# Side-chain preferences of a minibinder against a DUF2007 protein

The site on this DUF2007 domain-containing protein from Alcaligenaceae is a mostly helical surface where aliphatic and aromatic side chains lie among polar ones. A binder must fit its shape while paying for any polar group it takes away from water.

Target sequence: MIPIYSPRSESEAAVIISLMQAYGIAFLMQGAAFSSIYPGPVSNSLNAQTLMVDKDHVQLATQLIQPFIDG

Starting binder, 83 residues: SPLSLEEFLEKVRGMVPPEEREVVRQALKAYLEGGISFELLRRTLFTAIHNMMKTEYGIPEKEIKEKFEALWKEIKAWLKSLQ

Predicted complex (target, then binder):
Amino acid sequence: MIPIYSPRSESEAAVIISLMQAYGIAFLMQGAAFSSIYPGPVSNSLNAQTLMVDKDHVQLATQLIQPFIDG
Amino acid sequence: SPLSLEEFLEKVRGMVPPEEREVVRQALKAYLEGGISFELLRRTLFTAIHNMMKTEYGIPEKEIKEKFEALWKEIKAWLKSLQ
């Protein structure tokens, strides 16, 4: 799984999840704060998430979410 | 009275590729909740629908743009009705 984008909000994450599902892209939204016992700068948000996609889908997934990356 | 989100989605059901219906729902919901901008809403929907129509349905570029503009006109009219 390759990290490609961290949604800026739960609303962005919900849209991105629907995109991954519509295209059958194997993905995981990994929460950085919940994967660590120790809080850090990013642990100030329990909603911090990173979109992880299968290596074979990175190009397609990036294309689909490009508007979020460019914004 | 304005249509609910689900009533609106049913109204435009034939204008949206079936695979993108949940994308349209989530994007409109995100906009109405203030989680994405109007410009991001448009760009996200165009990118997704354009890709689906081109790759899965083989629709020519001019027709994709025409179909999206028709959908976008409906979206704008509905969003205005909620004001």

All structures and outcomes here are computed, not measured. Each step mutates the reference, the best binder so far, and its mutations are carried forward only where stated.

## 1. Position 40

Leucine 40 to phenylalanine alters a residue in binder helix 3 that rests on target Pro67 and Phe68. The resulting design is predicted to bind more loosely than the reference. Phe40 only grazes target Arg8 and Gly71, suggesting that the ring fits poorly in leucine's place. Binder Ala30 also leaves target Ser11, and binder Asn51 loses its hydrogen bond to target Tyr23.

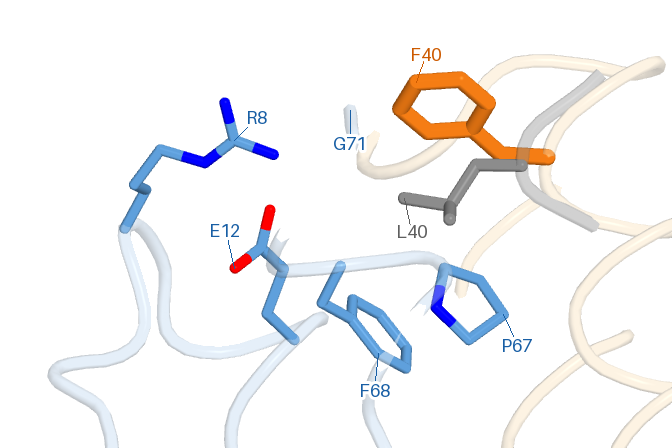
Leucine 40 (gray) to phenylalanine (orange), with target Arg8, Pro67, Phe68 and Gly71 in blue. Only one of the repeated predictions is pictured each time, with dashes for its possible hydrogen bonds; only those that persist from model to model count as bonds in the text.

## 2. Positions 23 and 36

Valine 23 to serine changes a helix 2 contact with target Ser18 and Leu19, and isoleucine 36 to lysine changes a loop residue brushing target Glu12. The pair is predicted to reduce affinity sharply. No reliable complex emerges; lost nonpolar cover for Leu19 may contribute.

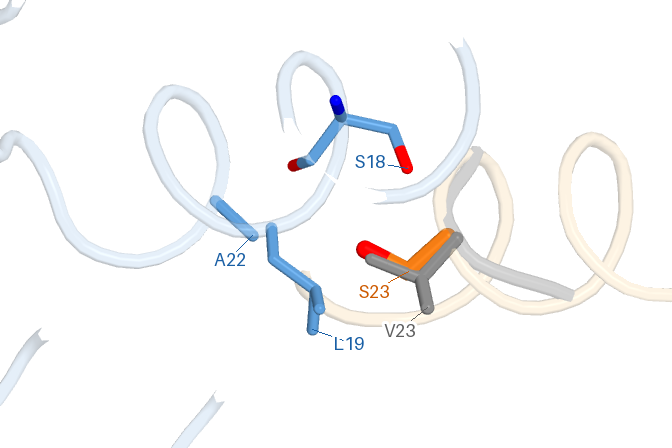
Valine 23 to serine, overlaid on the reference pose, with target Ser18, Leu19 and Ala22.

## 3. Positions 30, 44 and 52

Alanine 30 to leucine, threonine 44 to phenylalanine and methionine 52 to phenylalanine replace residues touching target Ser11, Phe68 and Tyr23, respectively. Once they are in the sequence, expected affinity is far lower. The binder's placement is uncertain, and any of the larger side chains could crowd the interface.

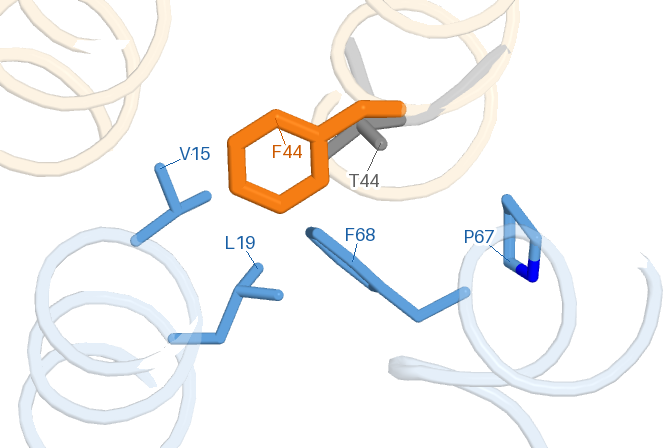
Threonine 44 to phenylalanine, overlaid on the reference pose, with target Val15, Leu19, Pro67 and Phe68.

## 4. Positions 23, 27 and 44

This step combines valine 23 to histidine, alanine 27 to isoleucine and threonine 44 to tyrosine. On the target, the valine meets Ser18 and Leu19, the alanine skims Val15, and the threonine meets Phe68. The predicted result is a large loss of binding. No dependable pose is found, perhaps because the added bulk holds the helices apart.

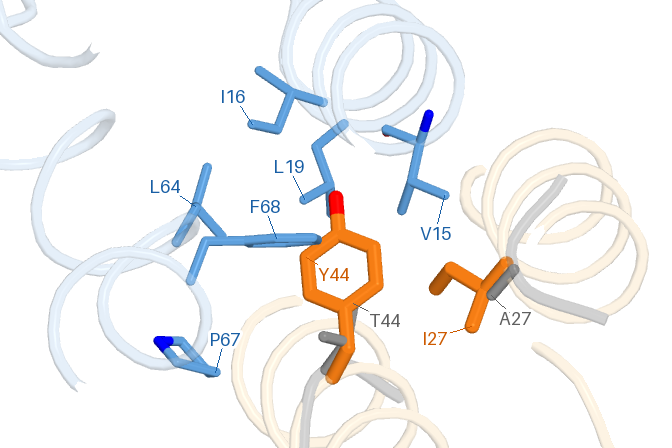
Threonine 44 to tyrosine and alanine 27 to isoleucine, overlaid on the reference pose, with target Val15, Leu19 and Phe68.

## 5. Positions 22 and 35

Glutamate 22 to glycine and glycine 35 to tyrosine alter light contacts, the first with target Ser18 and the second with target Ser9, Ser11 and Glu12. When both are introduced, modelled binding declines steeply. The complex is unresolved. Glycine may destabilize helix 2, or the loop may not accept tyrosine.

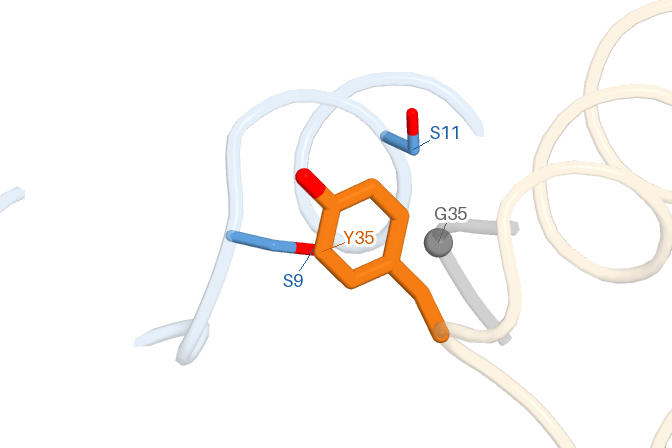
Glycine 35 to tyrosine, with target Ser9 and Ser11.

## 6. Positions 20, 43 and 48

The mutations are glutamate 20 to aspartate, arginine 43 to glycine and alanine 48 to lysine. The glutamate and the alanine's backbone hydrogen-bond to target Tyr23, while the arginine lies against target Pro67. The result is a far looser predicted binder. It has no trustworthy pose; a buried lysine charge and a weakened helix 3 are both plausible causes.

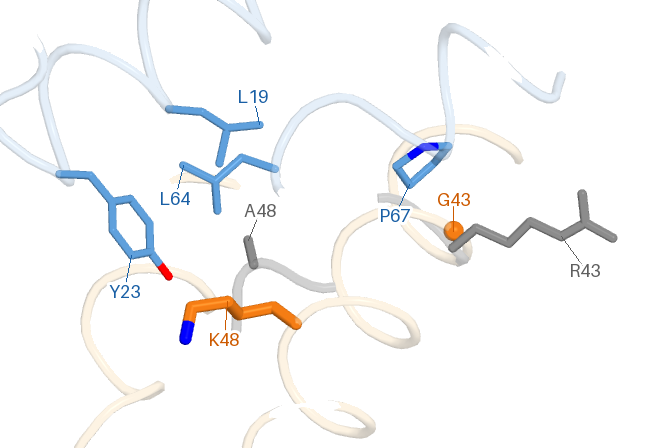
Alanine 48 to lysine and arginine 43 to glycine, with target Leu19, Tyr23, Leu64 and Pro67.

## 7. Positions 26 and 40

Glutamine 26 to valine changes a helix 2 contact with target Val15 and Ser18, and leucine 40 to tyrosine changes the contact with target Pro67 and Phe68. Together they are predicted to reduce affinity greatly. Val26 keeps its partners and adds target Ala14. Tyr40 trades its partners for target Gly71 and a hydrogen bond to target Arg8, and binder Ala30 leaves target Ser11. As in step 1, a ring at position 40 appears to be displaced.

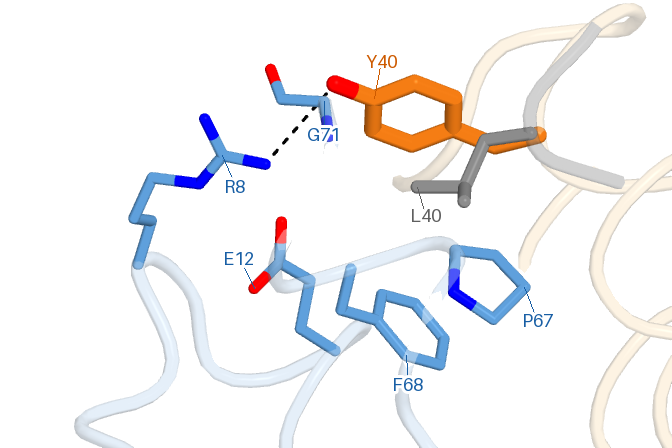
Leucine 40 to tyrosine, with target Arg8, Pro67, Phe68 and Gly71.

## 8. Positions 30, 36 and 47

Alanine 30 to lysine, isoleucine 36 to leucine and threonine 47 to aspartate come together. On the target, the alanine touches Ser11, the isoleucine grazes Glu12, and the threonine covers Leu64 and Pro67. With these in place, computed affinity is much lower. The new contacts are uncertain, but a carboxylate against nonpolar Leu64 would probably be costly.

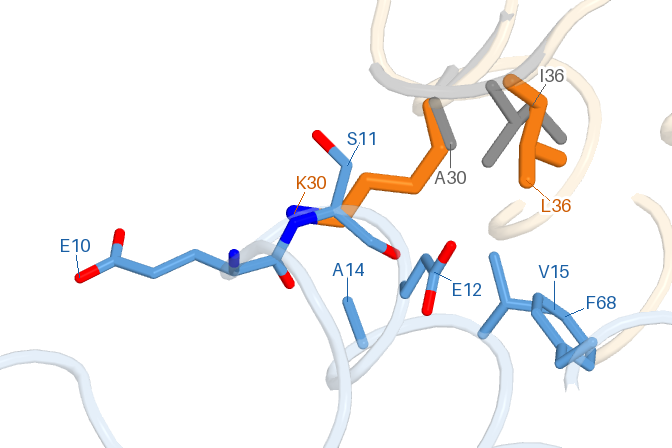
Alanine 30 to lysine and isoleucine 36 to leucine, overlaid on the reference pose, with target Ser11, Glu12 and Val15.

## 9. Positions 33, 40 and 44

Glutamate 33 to glutamine alters a marginal contact with target Ser11, while leucine 40 to phenylalanine and threonine 44 to methionine alter two contacts with target Phe68. The prediction is a large loss of binding. No clear pose results. Phe40 is unfavorable alone, and the other mutations may compound its effect.

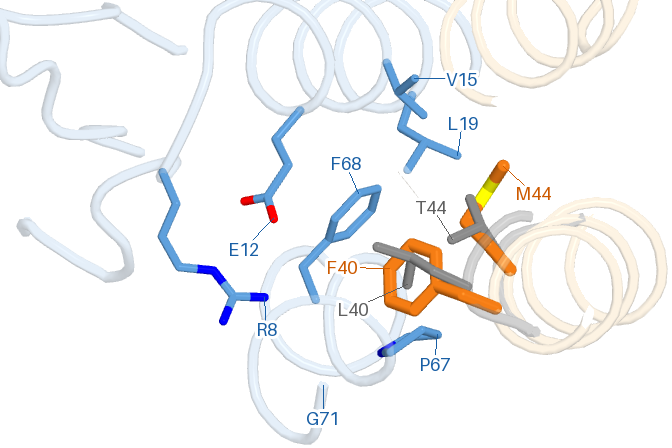
Threonine 44 to methionine and leucine 40 to phenylalanine, with target Val15, Leu19, Pro67 and Phe68.

## 10. Positions 35 and 47

Glycine 35 to proline changes the loop skirting target Ser9, Ser11 and Glu12, and threonine 47 to glycine changes the contact with target Leu64 and Pro67. When they enter the reference, predicted binding falls sharply. The binder cannot be placed reliably. Proline may strain the loop, and glycine offers no side chain for packing.

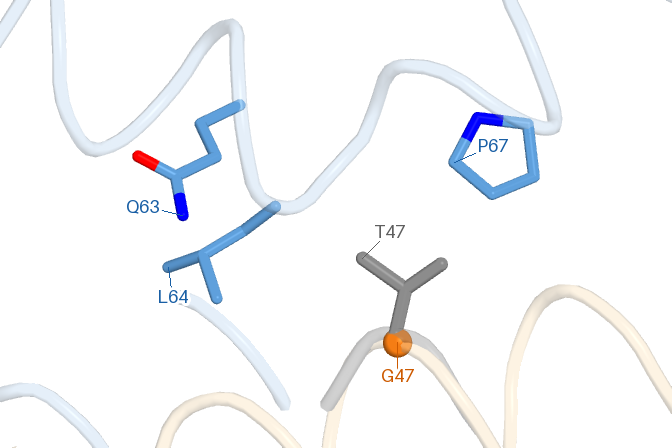
Threonine 47 to glycine, overlaid on the reference pose, with target Gln63, Leu64 and Pro67.

## 11. Position 30

Alanine 30 to tyrosine replaces a helix 2 methyl group lying against target Ser11. This variant is modelled as a far looser binder than the reference. It lacks a credible pose, and the effect of this single mutation suggests little room here, consistent with steps 3 and 8.

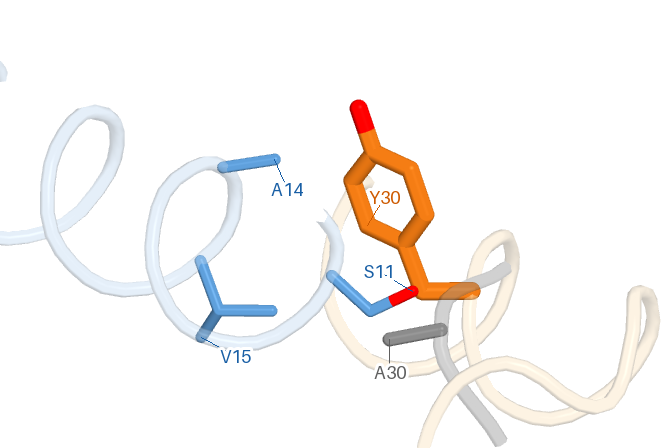
Alanine 30 to tyrosine, with target Ser11, Ala14 and Val15.

## 12. Positions 30, 40 and 48

Alanine 30 to asparagine, leucine 40 to methionine and alanine 48 to leucine affect contacts with target Ser11, the Pro67–Phe68 pair and Tyr23, respectively. The set is predicted to lower affinity substantially. Without a reliable complex the cause is unclear, though either alanine may occupy a space too tight for its replacement.

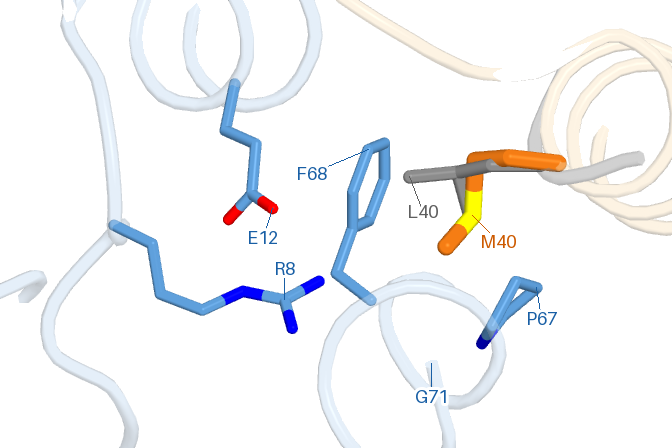
Leucine 40 to methionine, with target Pro67, Phe68 and Gly71.

## 13. Position 22

Glutamate 22 to leucine changes a helix 2 residue that only brushes target Ser18. Once leucine is present, expected affinity is far lower. No pose is well defined, and the slight original contact does not explain so large an effect.

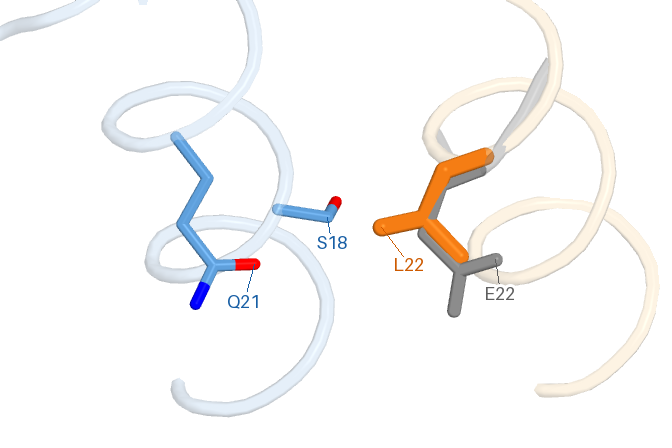
Glutamate 22 to leucine, with target Ser18 and Gln21.

## 14. Positions 23 and 51

Valine 23 to serine, opposite target Ser18 and Leu19, accompanies asparagine 51 to lysine in helix 3. The asparagine hydrogen-bonds to target Tyr23 and Gln63 and touches Leu64. The computed outcome is a large loss of binding. The geometry is uncertain, but both mutations may put strongly hydrated groups beside target leucines.

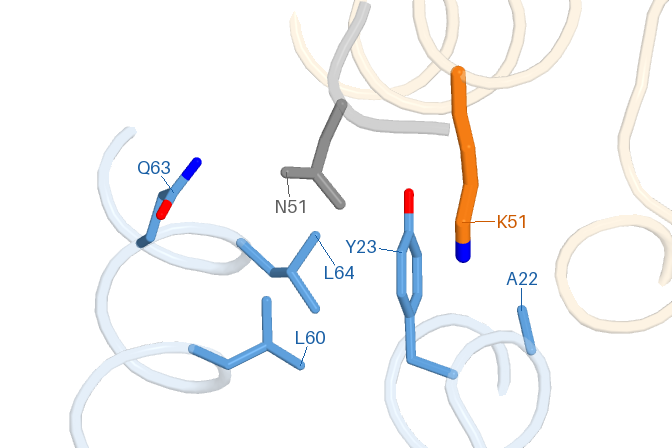
Asparagine 51 to lysine, overlaid on the reference pose, with target Tyr23, Leu60, Gln63 and Leu64.

## 15. Positions 26 and 40

Glutamine 26 to methionine changes the contact with target Val15 and Ser18, and leucine 40 to methionine the contact with target Pro67 and Phe68. When both are introduced, predicted binding improves, and this design becomes the reference. Both methionines keep those partners, and Met40 also reaches target Gly71. Flexible nonpolar chains probably adapt well to these surfaces, although neither mutation is tested alone and Met40 does not rescue step 12.

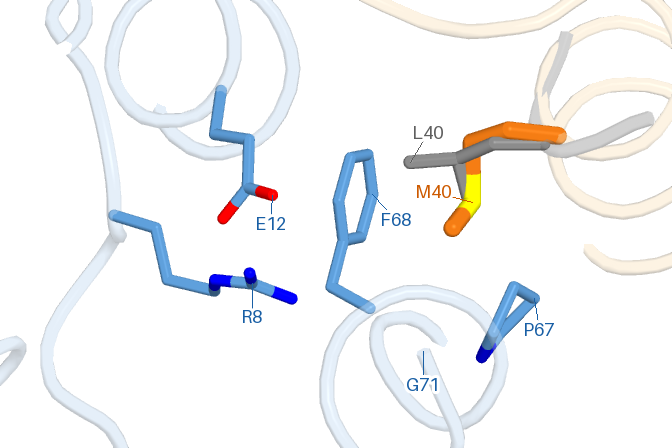
Leucine 40 to methionine, with target Pro67, Phe68 and Gly71.

## 16. Positions 19, 20 and 27

Glutamate 19 to histidine and glutamate 20 to lysine lie in a loop, where the first glutamate grazes target Ala22 and the second hydrogen-bonds to target Tyr23. Alanine 27 to glycine alters a faint contact with target Val15. The resulting design is predicted to bind far more loosely. His19 and Gly27 stay marginal, while Lys20 rests on Ala22 and Tyr23. Target Tyr23 loses its hydrogen bonds to both position 20 and binder Asn51, which may contribute, as may the shift in charge or a more flexible helix 2.

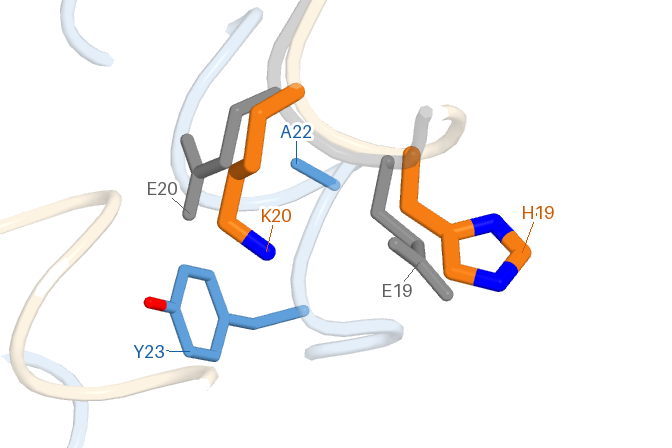
Glutamate 20 to lysine and glutamate 19 to histidine, with target Ala22 and Tyr23.

## 17. Position 51

Asparagine 51 to isoleucine replaces the amide that hydrogen-bonds to target Tyr23 and Gln63 and lies against Tyr23 and Leu64. It is predicted to enhance affinity greatly and is carried into the reference. Ile51 nestles against all three without those hydrogen bonds. Burying nonpolar surface here is probably worth more than polar bonds that must compete with water.

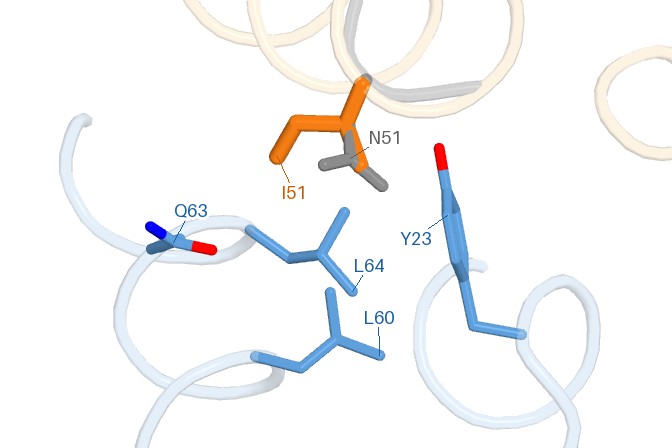
Asparagine 51 to isoleucine, with target Tyr23, Leu60, Gln63 and Leu64.

## 18. Positions 20, 23 and 47

Glutamate 20 to isoleucine, valine 23 to phenylalanine and threonine 47 to isoleucine are combined. On the target, the glutamate touches and hydrogen-bonds to Tyr23, the valine meets Ser18 and Leu19, and the threonine meets Leu64 and Pro67. With all three mutations, predicted affinity is higher, and they are kept. Ile20 gives up the hydrogen bond but covers target Ala22 and Tyr23, binder Phe23 adds target Val15, and Ile47 retains both partners. Binder Glu33 loses a hydrogen bond to target Ser11. Broader nonpolar contact likely outweighs these losses, though no single mutation can be credited.

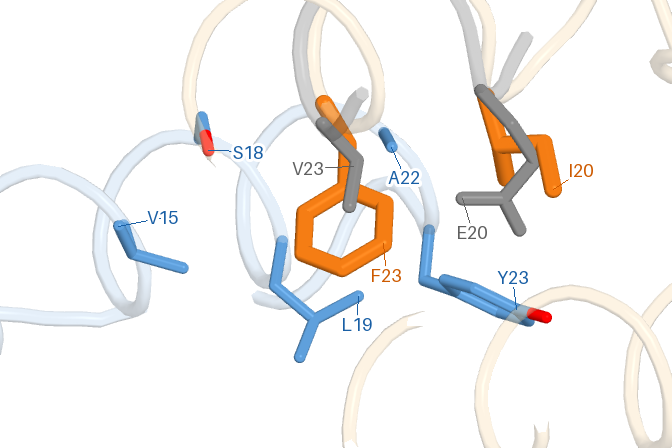
Valine 23 to phenylalanine and glutamate 20 to isoleucine, with target Val15, Ser18, Leu19, Ala22 and Tyr23.

## What the target wants

The best design comes from step 18. It carries Ile20, Phe23, Met26, Met40, Ile47 and Ile51, has a confidently modelled interface, and is predicted to bind far better than the start.

Final sequence: SPLSLEEFLEKVRGMVPPEIREFVRMALKAYLEGGISFEMLRRTLFIAIHIMMKTEYGIPEKEIKEKFEALWKEIKAWLKSLQ

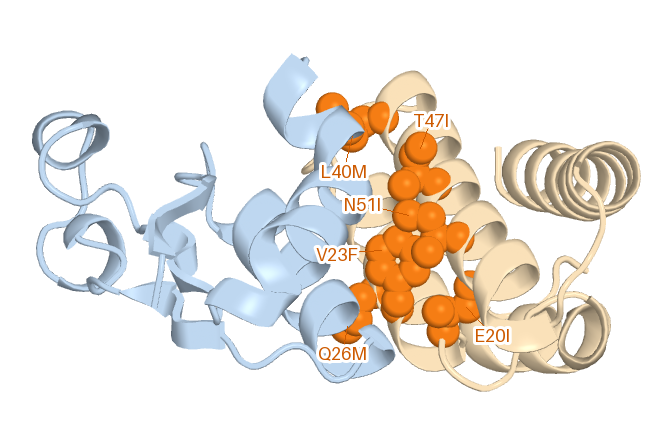
The final complex, with the target pale blue, the binder pale orange and side chains that differ from the start as orange spheres.

The predictions favor a largely nonpolar binder face across two target helices. The clearest preference is for isoleucine at binder position 51, against target Tyr23, Gln63 and Leu64. The others rest on combined mutations: aliphatic Ile47 and flexible Met40 along target Leu64, Pro67 and Phe68, and nonpolar Ile20, Phe23 and Met26 along the target helix from Val15 to Tyr23. Binder Arg43 and Thr44 remain against target Pro67 and Phe68, and the backbones of binder Ala48 and Met52 supply hydrogen bonds to target Tyr23.

The predictions disfavor aromatic rings at binder positions 30 and 40, and leucine in place of Glu22. Less directly, they argue against added bulk at 27, 44 and 48, serine at 23, charge at 47 and 51, new glycines in the helices, and replacement of Gly35. Larger nonpolar side chains appear to help only where the target leaves room for them.